# A minibinder against an Lcl C-terminal domain from Leucothrix

The binder covered a surface made mostly of loops on the Lcl C-terminal domain-containing protein from Leucothrix. Exposed leucine and phenylalanine side chains lay there among polar groups, with a short stretch of strand alongside. All structures and outcomes here came from a structure prediction model, and none was tested experimentally.

Target sequence: MKRPITYFAGLAIALFSGSLAAAQTCHSQLYQHTPTERFVLDGAVAIDKRTNLVWQRCPLGQVWNKSTSQCDFSVIAKNWKEAHDSAPEGWRVPNLKELASISEFSCNFPALNITVFPHLENWSFWTSTVVKRLDLDTAFGTVIGEYPNRAWSIGASSGVNLLDYKTDLKAVRFVKDFLPETK

Starting binder, 72 residues: MKMRAYKVTVYDPENDETYIYYAKEYEGETPQVLAWKTNEDGEITEIITTNSLEELEDYFKKYGYEITIEEL

In silico complex, binder last:
Amino acid sequence: MKRPITYFAGLAIALFSGSLAAAQTCHSQLYQHTPTERFVLDGAVAIDKRTNLVWQRCPLGQVWNKSTSQCDFSVIAKNWKEAHDSAPEGWRVPNLKELASISEFSCNFPALNITVFPHLENWSFWTSTVVKRLDLDTAFGTVIGEYPNRAWSIGASSGVNLLDYKTDLKAVRFVKDFLPETK
Amino acid sequence: MKMRAYKVTVYDPENDETYIYYAKEYEGETPQVLAWKTNEDGEITEIITTNSLEELEDYFKKYGYEITIEEL
Repeated sequence: MKRPITYFAGLAIALFSGSLAAAQTCHSQLYQHTPTERFVLDGAVAIDKRTNLVWQRCPLGQVWNKSTSQCDFSVIAKNWKEAHDSAPEGWRVPNLKELASISEFSCNFPALNITVFPHLENWSFWTSTVVKRLDLDTAFGTVIGEYPNRAWSIGASSGVNLLDYKTDLKAVRFVKDFLPETK
Repeated sequence: MKMRAYKVTVYDPENDETYIYYAKEYEGETPQVLAWKTNEDGEITEIITTNSLEELEDYFKKYGYEITIEEL
């Protein structure tokens, strides 16, 4: 039984729609918390003037391409410990508050300013924030240590906070403090 | 494909105070609602994640608040 691919015009439309559906969607009535002018863009890094943090513009595994202003290659996902061990000298895994500060809640797919952080892959990102104690319901005896195998991450699609297992593989975006030149 | 956004007005009758949250729905493998609030400096100070707008309403009503959700 021979059927040309054109018999599945819906399939061709689906493939085209699939490509377009990967595009970021933003809502015009939501306030933009991470406008590009908040950052000083310096090649592969972005300096956030509001927080005085310096961010790598590309996640771990990708490499900044100055000719295209894009991140080349693919994300290299790490478990929580490997994420910390993979930090270049002087860089670190951000805590939850730090990573949330660059989330752009007015947008989805991703919830990021993609001019500053040109990354469209749908990853969750590790933070260094762990659950030392969660006392939301003490009637069941929740104590420190019940979450020793979990840490917080942020889903790039919407900016949602996720409590994940440290053995899960997640993306990593490194950060450091802005340090004025010394000497 | 379509992002739906909301203004969420939360009234605390005990203290006669009103708080404004903004919220969005998004379609993924698991539909979710993300709500957030800012301080006077425009910083995000609170983030609430639920599985639906109904759960967001229930979250606030559990603590005695009155809630109105208006689509933007």

Each round edited the parent sequence, meaning the best binder up to that point.

## The loop facing target His33 and Arg50

Round 1 made E43D, at a binder loop glutamate that had no steady contact with the target. Predicted affinity was essentially unchanged, and the parent sequence stayed. The aspartate formed a salt bridge with target Arg50 and the binder shifted, but an exposed ion pair may barely repay the cost of shedding water.

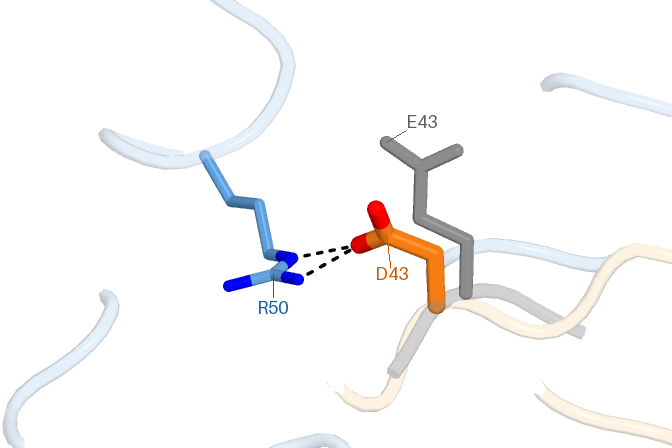
E43D beside target Arg50, with the old side chain in gray, the new one in orange and target residues in blue. Here and below, any dashes link polar atoms that lie close in one sampled model; the discussion ignores those that don't recur across predictions.

Round 2 tried G42H, where the glycine made a backbone hydrogen bond to target His33. This edit was expected to enhance affinity and was carried forward. The histidine kept that bond and rested against target Tyr31 as the pose adjusted. Its ring probably covered aromatic surface that glycine could not reach.

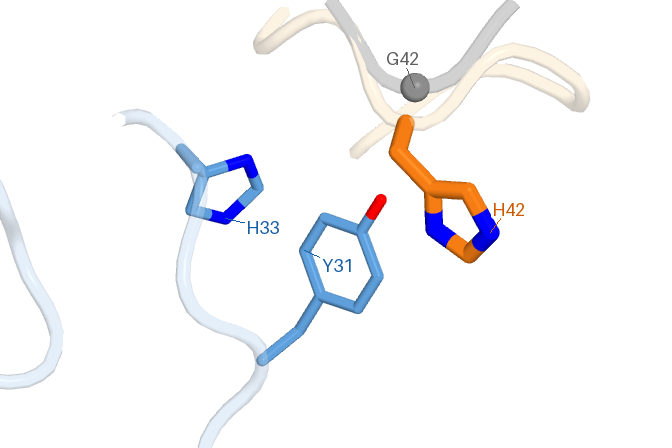
G42H with target Tyr31 and His33.

Round 3 combined T38S, E43D and I44V. Thr38 had touched target His33, Ile44 had touched His33 and Phe105, and Glu43 still lacked a partner. The model pointed to enhanced affinity, so all three entered the parent sequence. Ser38 hydrogen-bonded to His33, Val44 kept the isoleucine's partners, and target Arg50 engaged both Asp43 and the backbone of binder Asp41. Since E43D alone had been neutral earlier, the gain may have depended on the loop settling as a whole.

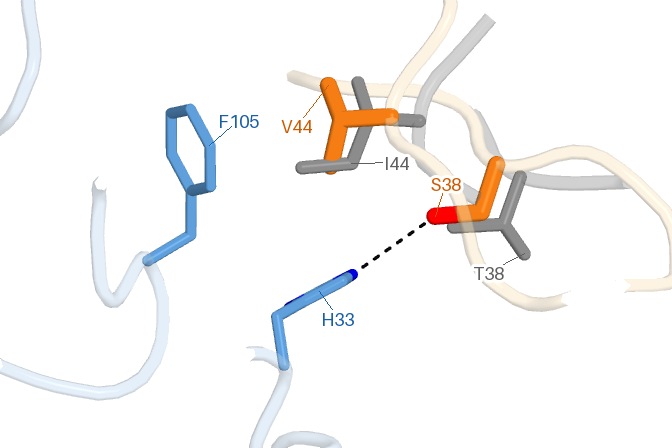
I44V and T38S with target His33 and Phe105.

## The strands over target Phe105 and Ser158

Round 4 brought A5V, K24M, Y26H and L72I. On the target, Ala5 had touched His27 and Leu30, Tyr26 had touched Phe109, Ser157 and Ser158, and Leu72 had touched Gln29. Lys24 had hydrogen-bonded to Asn108 and to the backbone of Phe105, Cys107 and Ser158. The set was expected to reduce affinity sharply and was discarded. Val5 and His26 kept most of the old partners and Ile72 only grazed the target, while Met24 lay against Asn108 without any of the lysine's hydrogen bonds. That loss was the likeliest cause, though it was not isolated.

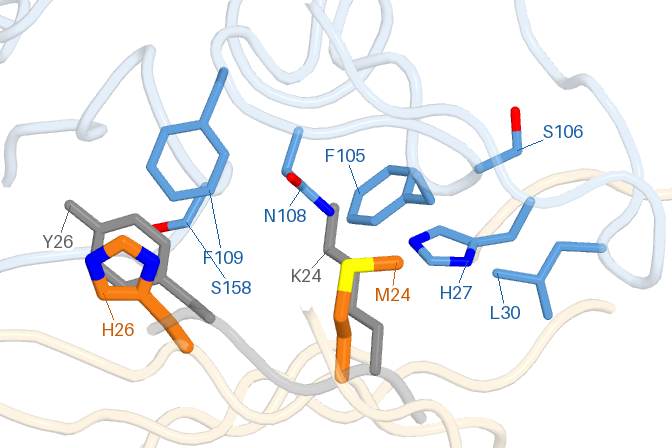
K24M and Y26H among target His27, Leu30, Phe105, Ser106, Asn108, Phe109 and Ser158.

Round 5 introduced M1Q, Y26F and L72K. Met1 had brushed target Thr25, Tyr26 lay over target Phe109, Ser157 and Ser158, and Leu72 met target Gln29. Reduced affinity was predicted, and the edits were dropped. Gln1 reached Phe109, Lys72 stayed on Gln29, and Phe26 lay against Ser158 and target Val160. Binder Glu25 lost its backbone hydrogen bond to target Asn108, perhaps contributing to the decline.

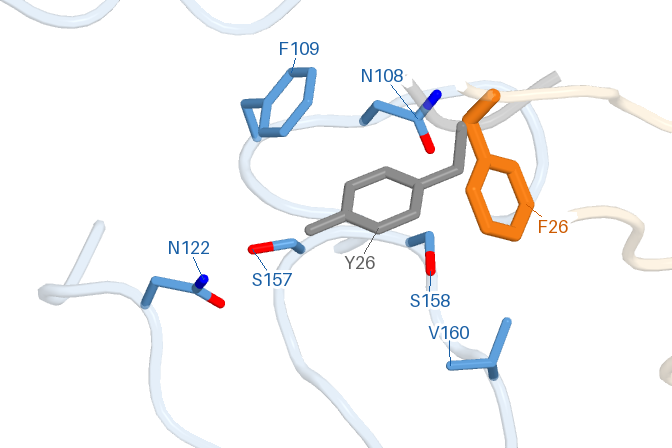
Y26F with target Asn108, Phe109, Asn122, Ser157, Ser158 and Val160.

Round 6 joined K24M with L34Q and L72E. These replaced the hydrogen-bonding lysine, a leucine against target Phe105 and Val160, and the leucine by target Gln29. Predicted affinity fell steeply, and the parent sequence stood. The model could not place this variant reliably, so no new contacts could be read. Removing the lysine's amine while making a hydrophobic contact polar plausibly undermined neighboring parts of the interface.

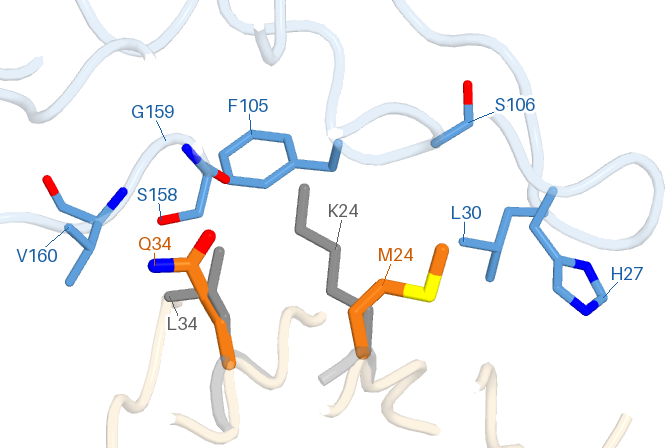
K24M and L34Q, laid onto the earlier design's pose, with target His27, Leu30, Phe105, Ser106, Ser158, Gly159 and Val160.

Round 7 made M1G, E27D, I47T and T49S. Met1 had only grazed target Thr25 and Glu27 had no stable partner, while Ile47 and Thr49 rested on target Phe105 and Val160, respectively. Together the edits were expected to enhance affinity, and they became part of the parent sequence. Thr47 stayed against Phe105 and added a hydrogen bond to target Asn161. Gly1, Asp27 and Ser49 made only glancing contact, and binder Ser38 lost its bond to target His33. Threonine, with both a methyl and a hydroxyl, seemed suited to this border between nonpolar and polar surface, although its share of the gain was not separated.

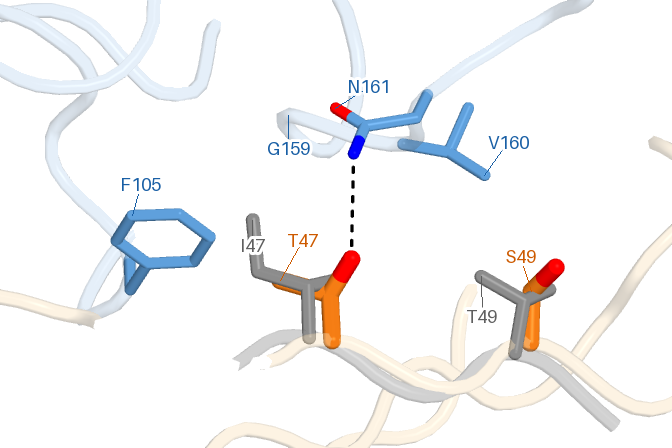
I47T and T49S with target Phe105, Gly159, Val160 and Asn161.

## Around target Cys107 and Asn108

Round 8 tested K24E alone, replacing the lysine bonded to target Asn108 and the nearby backbone. A large reduction in affinity was expected, and the edit was rejected. The glutamate hardly reached those residues, and the binder moved. Backbone carbonyl oxygens accept hydrogen bonds, so they probably suited the lysine's positive amine and repelled a carboxylate.

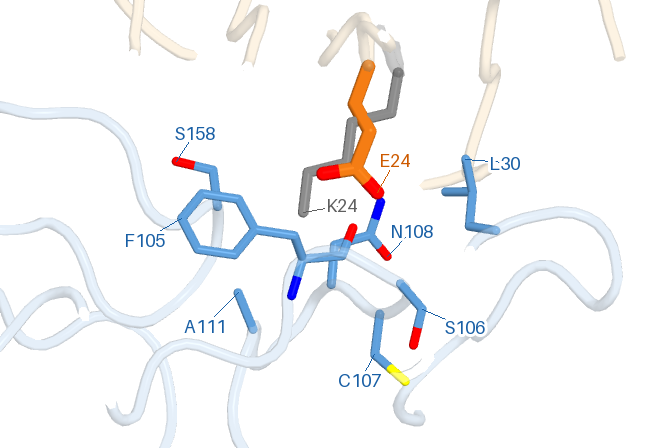
K24E with target Leu30, Phe105, Ser106, Cys107, Asn108, Ala111 and Ser158.

Round 9 made M3Y, at a binder loop methionine nestled against target Thr25, Cys26, His27, Cys107 and Asn108. This edit was expected to reduce affinity greatly and was not kept. The tyrosine hydrogen-bonded to the backbone of target Ser106, but it lost Cys107 and the pose shifted. A rigid ring apparently fitted this niche less well than a flexible chain, even with an added hydrogen bond.

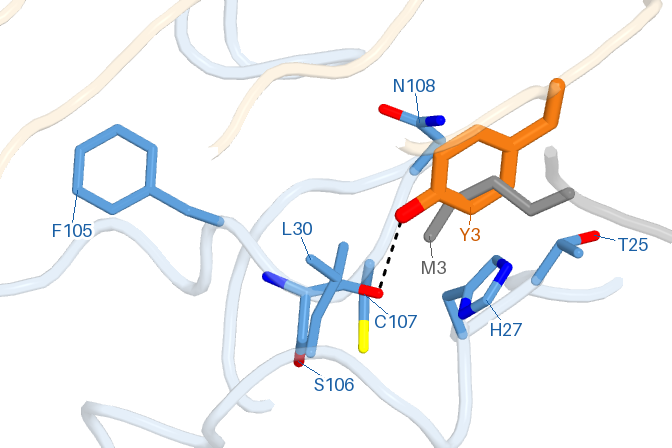
M3Y with target Thr25, His27, Leu30, Phe105, Ser106, Cys107 and Asn108.

Round 10 combined A5Y, S38L, H42I and D43S. On the target, Ala5 had touched His27 and Leu30, Ser38 had skimmed His33, His42 had rested on Tyr31, and Asp43 had paired with Arg50. The prediction was for much weaker binding, leaving the parent sequence in place. Tyr5 hydrogen-bonded to target Asn108, and Leu38 and Ile42 both met Tyr31 and His33. However, the salt bridge disappeared, and binder Met3 left Thr25, His27 and Cys107 as the pose changed. The bulky tyrosine may have crowded it out.

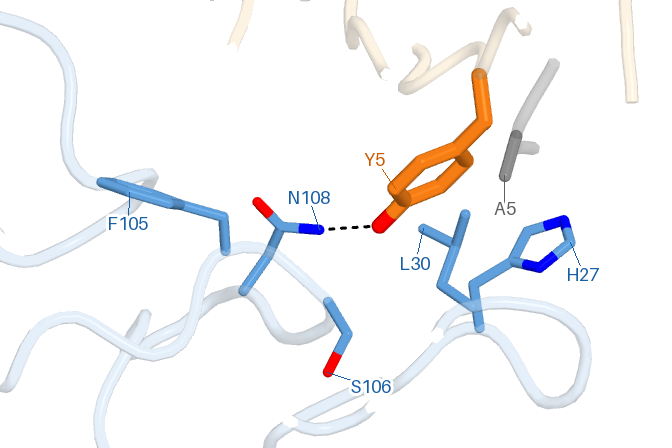
A5Y with target His27, Leu30, Phe105, Ser106 and Asn108.

Round 11 tried K2S, K24T and L72Y. Lys2 had brushed target Thr25, Lys24 held its hydrogen-bond network, and Leu72 lay on target Gln29 and Leu30. Affinity was expected to drop substantially, so none was retained. In the shifted pose, Ser2 had no steady partner and Tyr72 added target His27. Thr24 made only faint contact, probably being too short to reach the backbone oxygens.

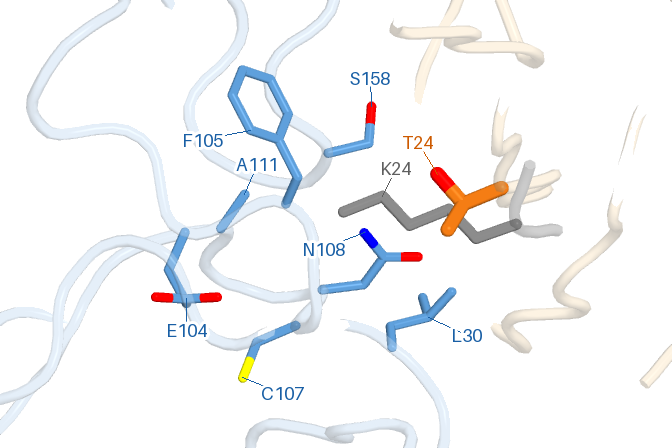
K24T with target Leu30, Glu104, Phe105, Cys107, Asn108, Ala111 and Ser158.

Round 12 made G1L, M3T, H42V and T47W. Gly1 had grazed target Thr25 and Met3 had filled the adjoining niche, while His42 met target Tyr31 and Thr47 met target Phe105 and Asn161. The variant was expected to reduce affinity severely and was set aside. Leu1 reached target Phe109, but Thr3 offered only a hydrogen bond to target Asn108. Val42 left Tyr31, and Trp47 traded Phe105 for target Ala100 while still bonding to Asn161. With the binder displaced and the Arg50 salt bridge gone too, several losses likely added up.

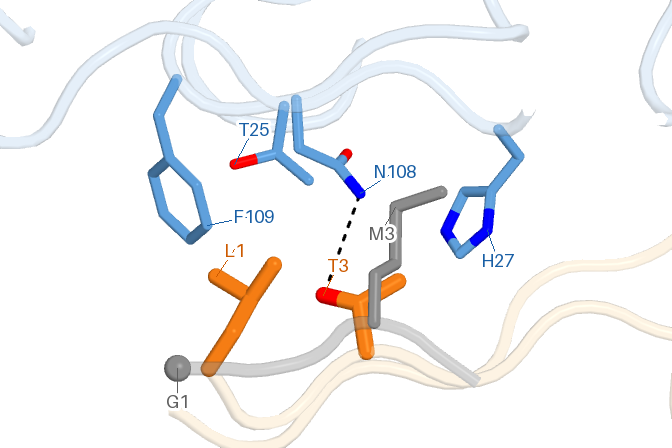
M3T and G1L with target Thr25, His27, Asn108 and Phe109, the old binder laid onto the new pose.

Round 13 brought M3H, Y26T and D27V. Met3 had occupied its niche, Tyr26 had touched target Ser158, and Asp27 had skimmed target Phe109. Predicted affinity declined, and the parent sequence was kept. Thr26 and Val27 had the same partners as before. His3 hydrogen-bonded to target Thr25 and Asn108 but lost His27 and Cys107 in a shifted pose, again suggesting that polar bonds could not replace methionine's fit.

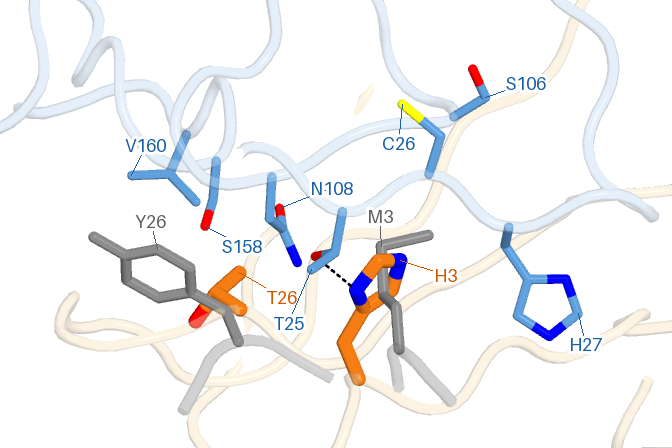
M3H and Y26T with target Thr25, Cys26, His27, Ser106, Asn108, Ser158 and Val160.

## The face against target Phe105 and Val160

Round 14 tested L34F, at a binder strand leucine against target Phe105, Gly159 and Val160. The larger residue was expected to reduce affinity and was not adopted. It touched the same residues, so the contacts did not explain the result, though the ring may have been a poorer shape for the space.

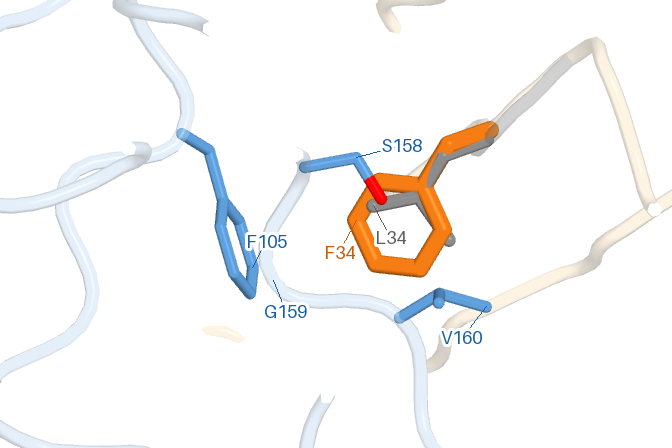
L34F with target Phe105, Ser158, Gly159 and Val160.

Round 15 combined Y26W, D27E and D41N. Tyr26 had rested on target Ser158, Asp27 had grazed target Phe109, and the Asp41 backbone had bonded to target Arg50. No appreciable change in affinity was expected, and the parent sequence remained. Glu27 and Asn41 behaved like their predecessors, while Trp26 spread onto target Asn108, Phe109 and Val160. That added coverage may have been offset, because binder Lys24 lay less closely against Ser158 and binder Glu25 lost its bond to Asn108.

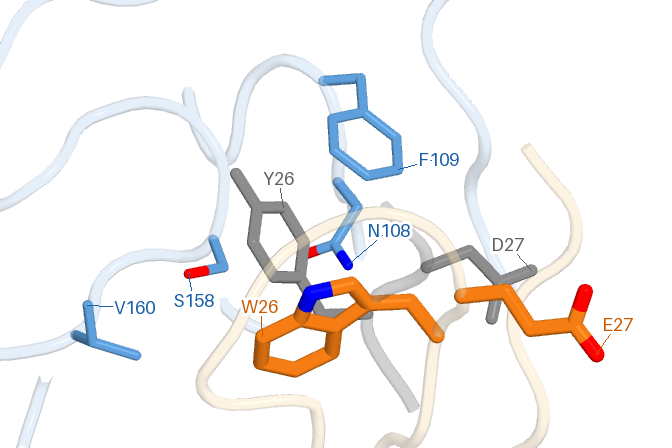
Y26W and D27E with target Asn108, Phe109, Ser158 and Val160, the old binder laid onto the new pose.

Round 16 made K24H, E25S and W36F. Lys24 had held its network, the Glu25 backbone had bonded to target Asn108, and Trp36 had covered target Leu30 and Phe105. These edits were expected to reduce affinity markedly and were discarded. The binder shifted, and of the lysine's hydrogen bonds His24 kept only that to the Phe105 backbone. Ser25 merely brushed Asn108, and Phe36 exchanged Leu30 for target His33. The depleted network was a likely contributor, as with the other replacements for this lysine.

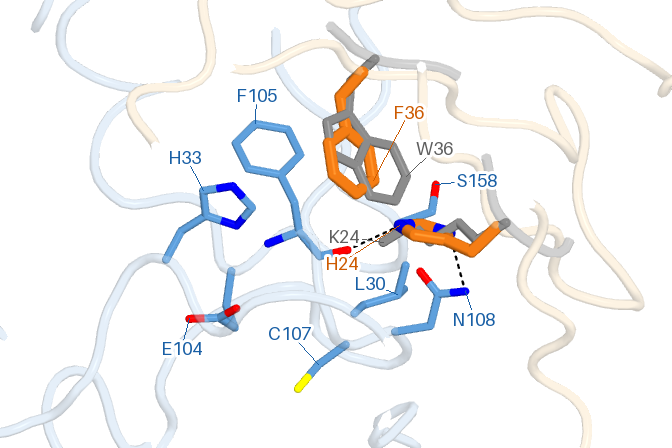
K24H and W36F with target Leu30, His33, Glu104, Phe105, Cys107, Asn108 and Ser158.

## What the target wants from a binder

The best design came from round 7 and carried M1G, E27D, T38S, G42H, E43D, I44V, I47T and T49S. Its interface was modelled confidently, and its predicted affinity was far greater than that of the starting binder.

Best binder: GKMRAYKVTVYDPENDETYIYYAKEYDGETPQVLAWKSNEDHDVTETISTNSLEELEDYFKKYGYEITIEEL

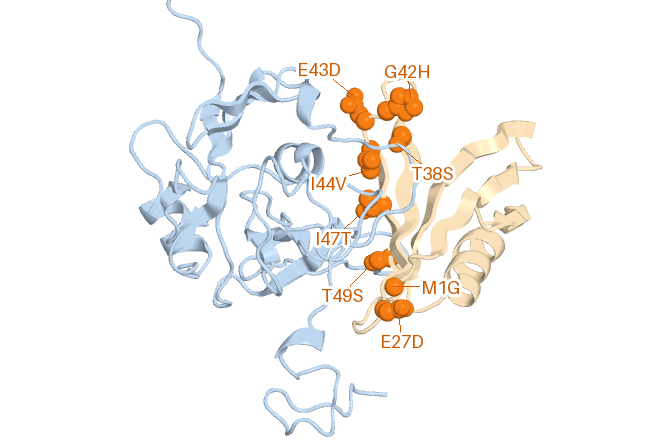
The whole final complex, with the target in pale blue, the binder in pale orange and side chains that differ from the start as orange spheres.

The predictions favored a long, positive hydrogen-bond donor at binder position 24, with lysine reaching target Asn108 and the backbone of Phe105, Cys107 and Ser158. Every variant without it fared far worse. They also favored flexible, nonpolar methionine at position 3, against target Cys26, His27 and Cys107, with a small alanine nearby at position 5.

Target Leu30, Phe105 and Val160 were covered by the binder's hydrophobic face of Tyr22, Leu34, Trp36 and Val44, where leucine outperformed phenylalanine at position 34. At the rim, the model favored histidine at position 42 against target Tyr31. Aspartate at 43 for target Arg50 and threonine at 47 for target Asn161 helped, if at all, as parts of combined edits.

The predictions argued against acidic, short or nonpolar residues at binder position 24, against rings or short polar residues at position 3, and against gaining contacts at the rim by giving up the fit of those two anchors.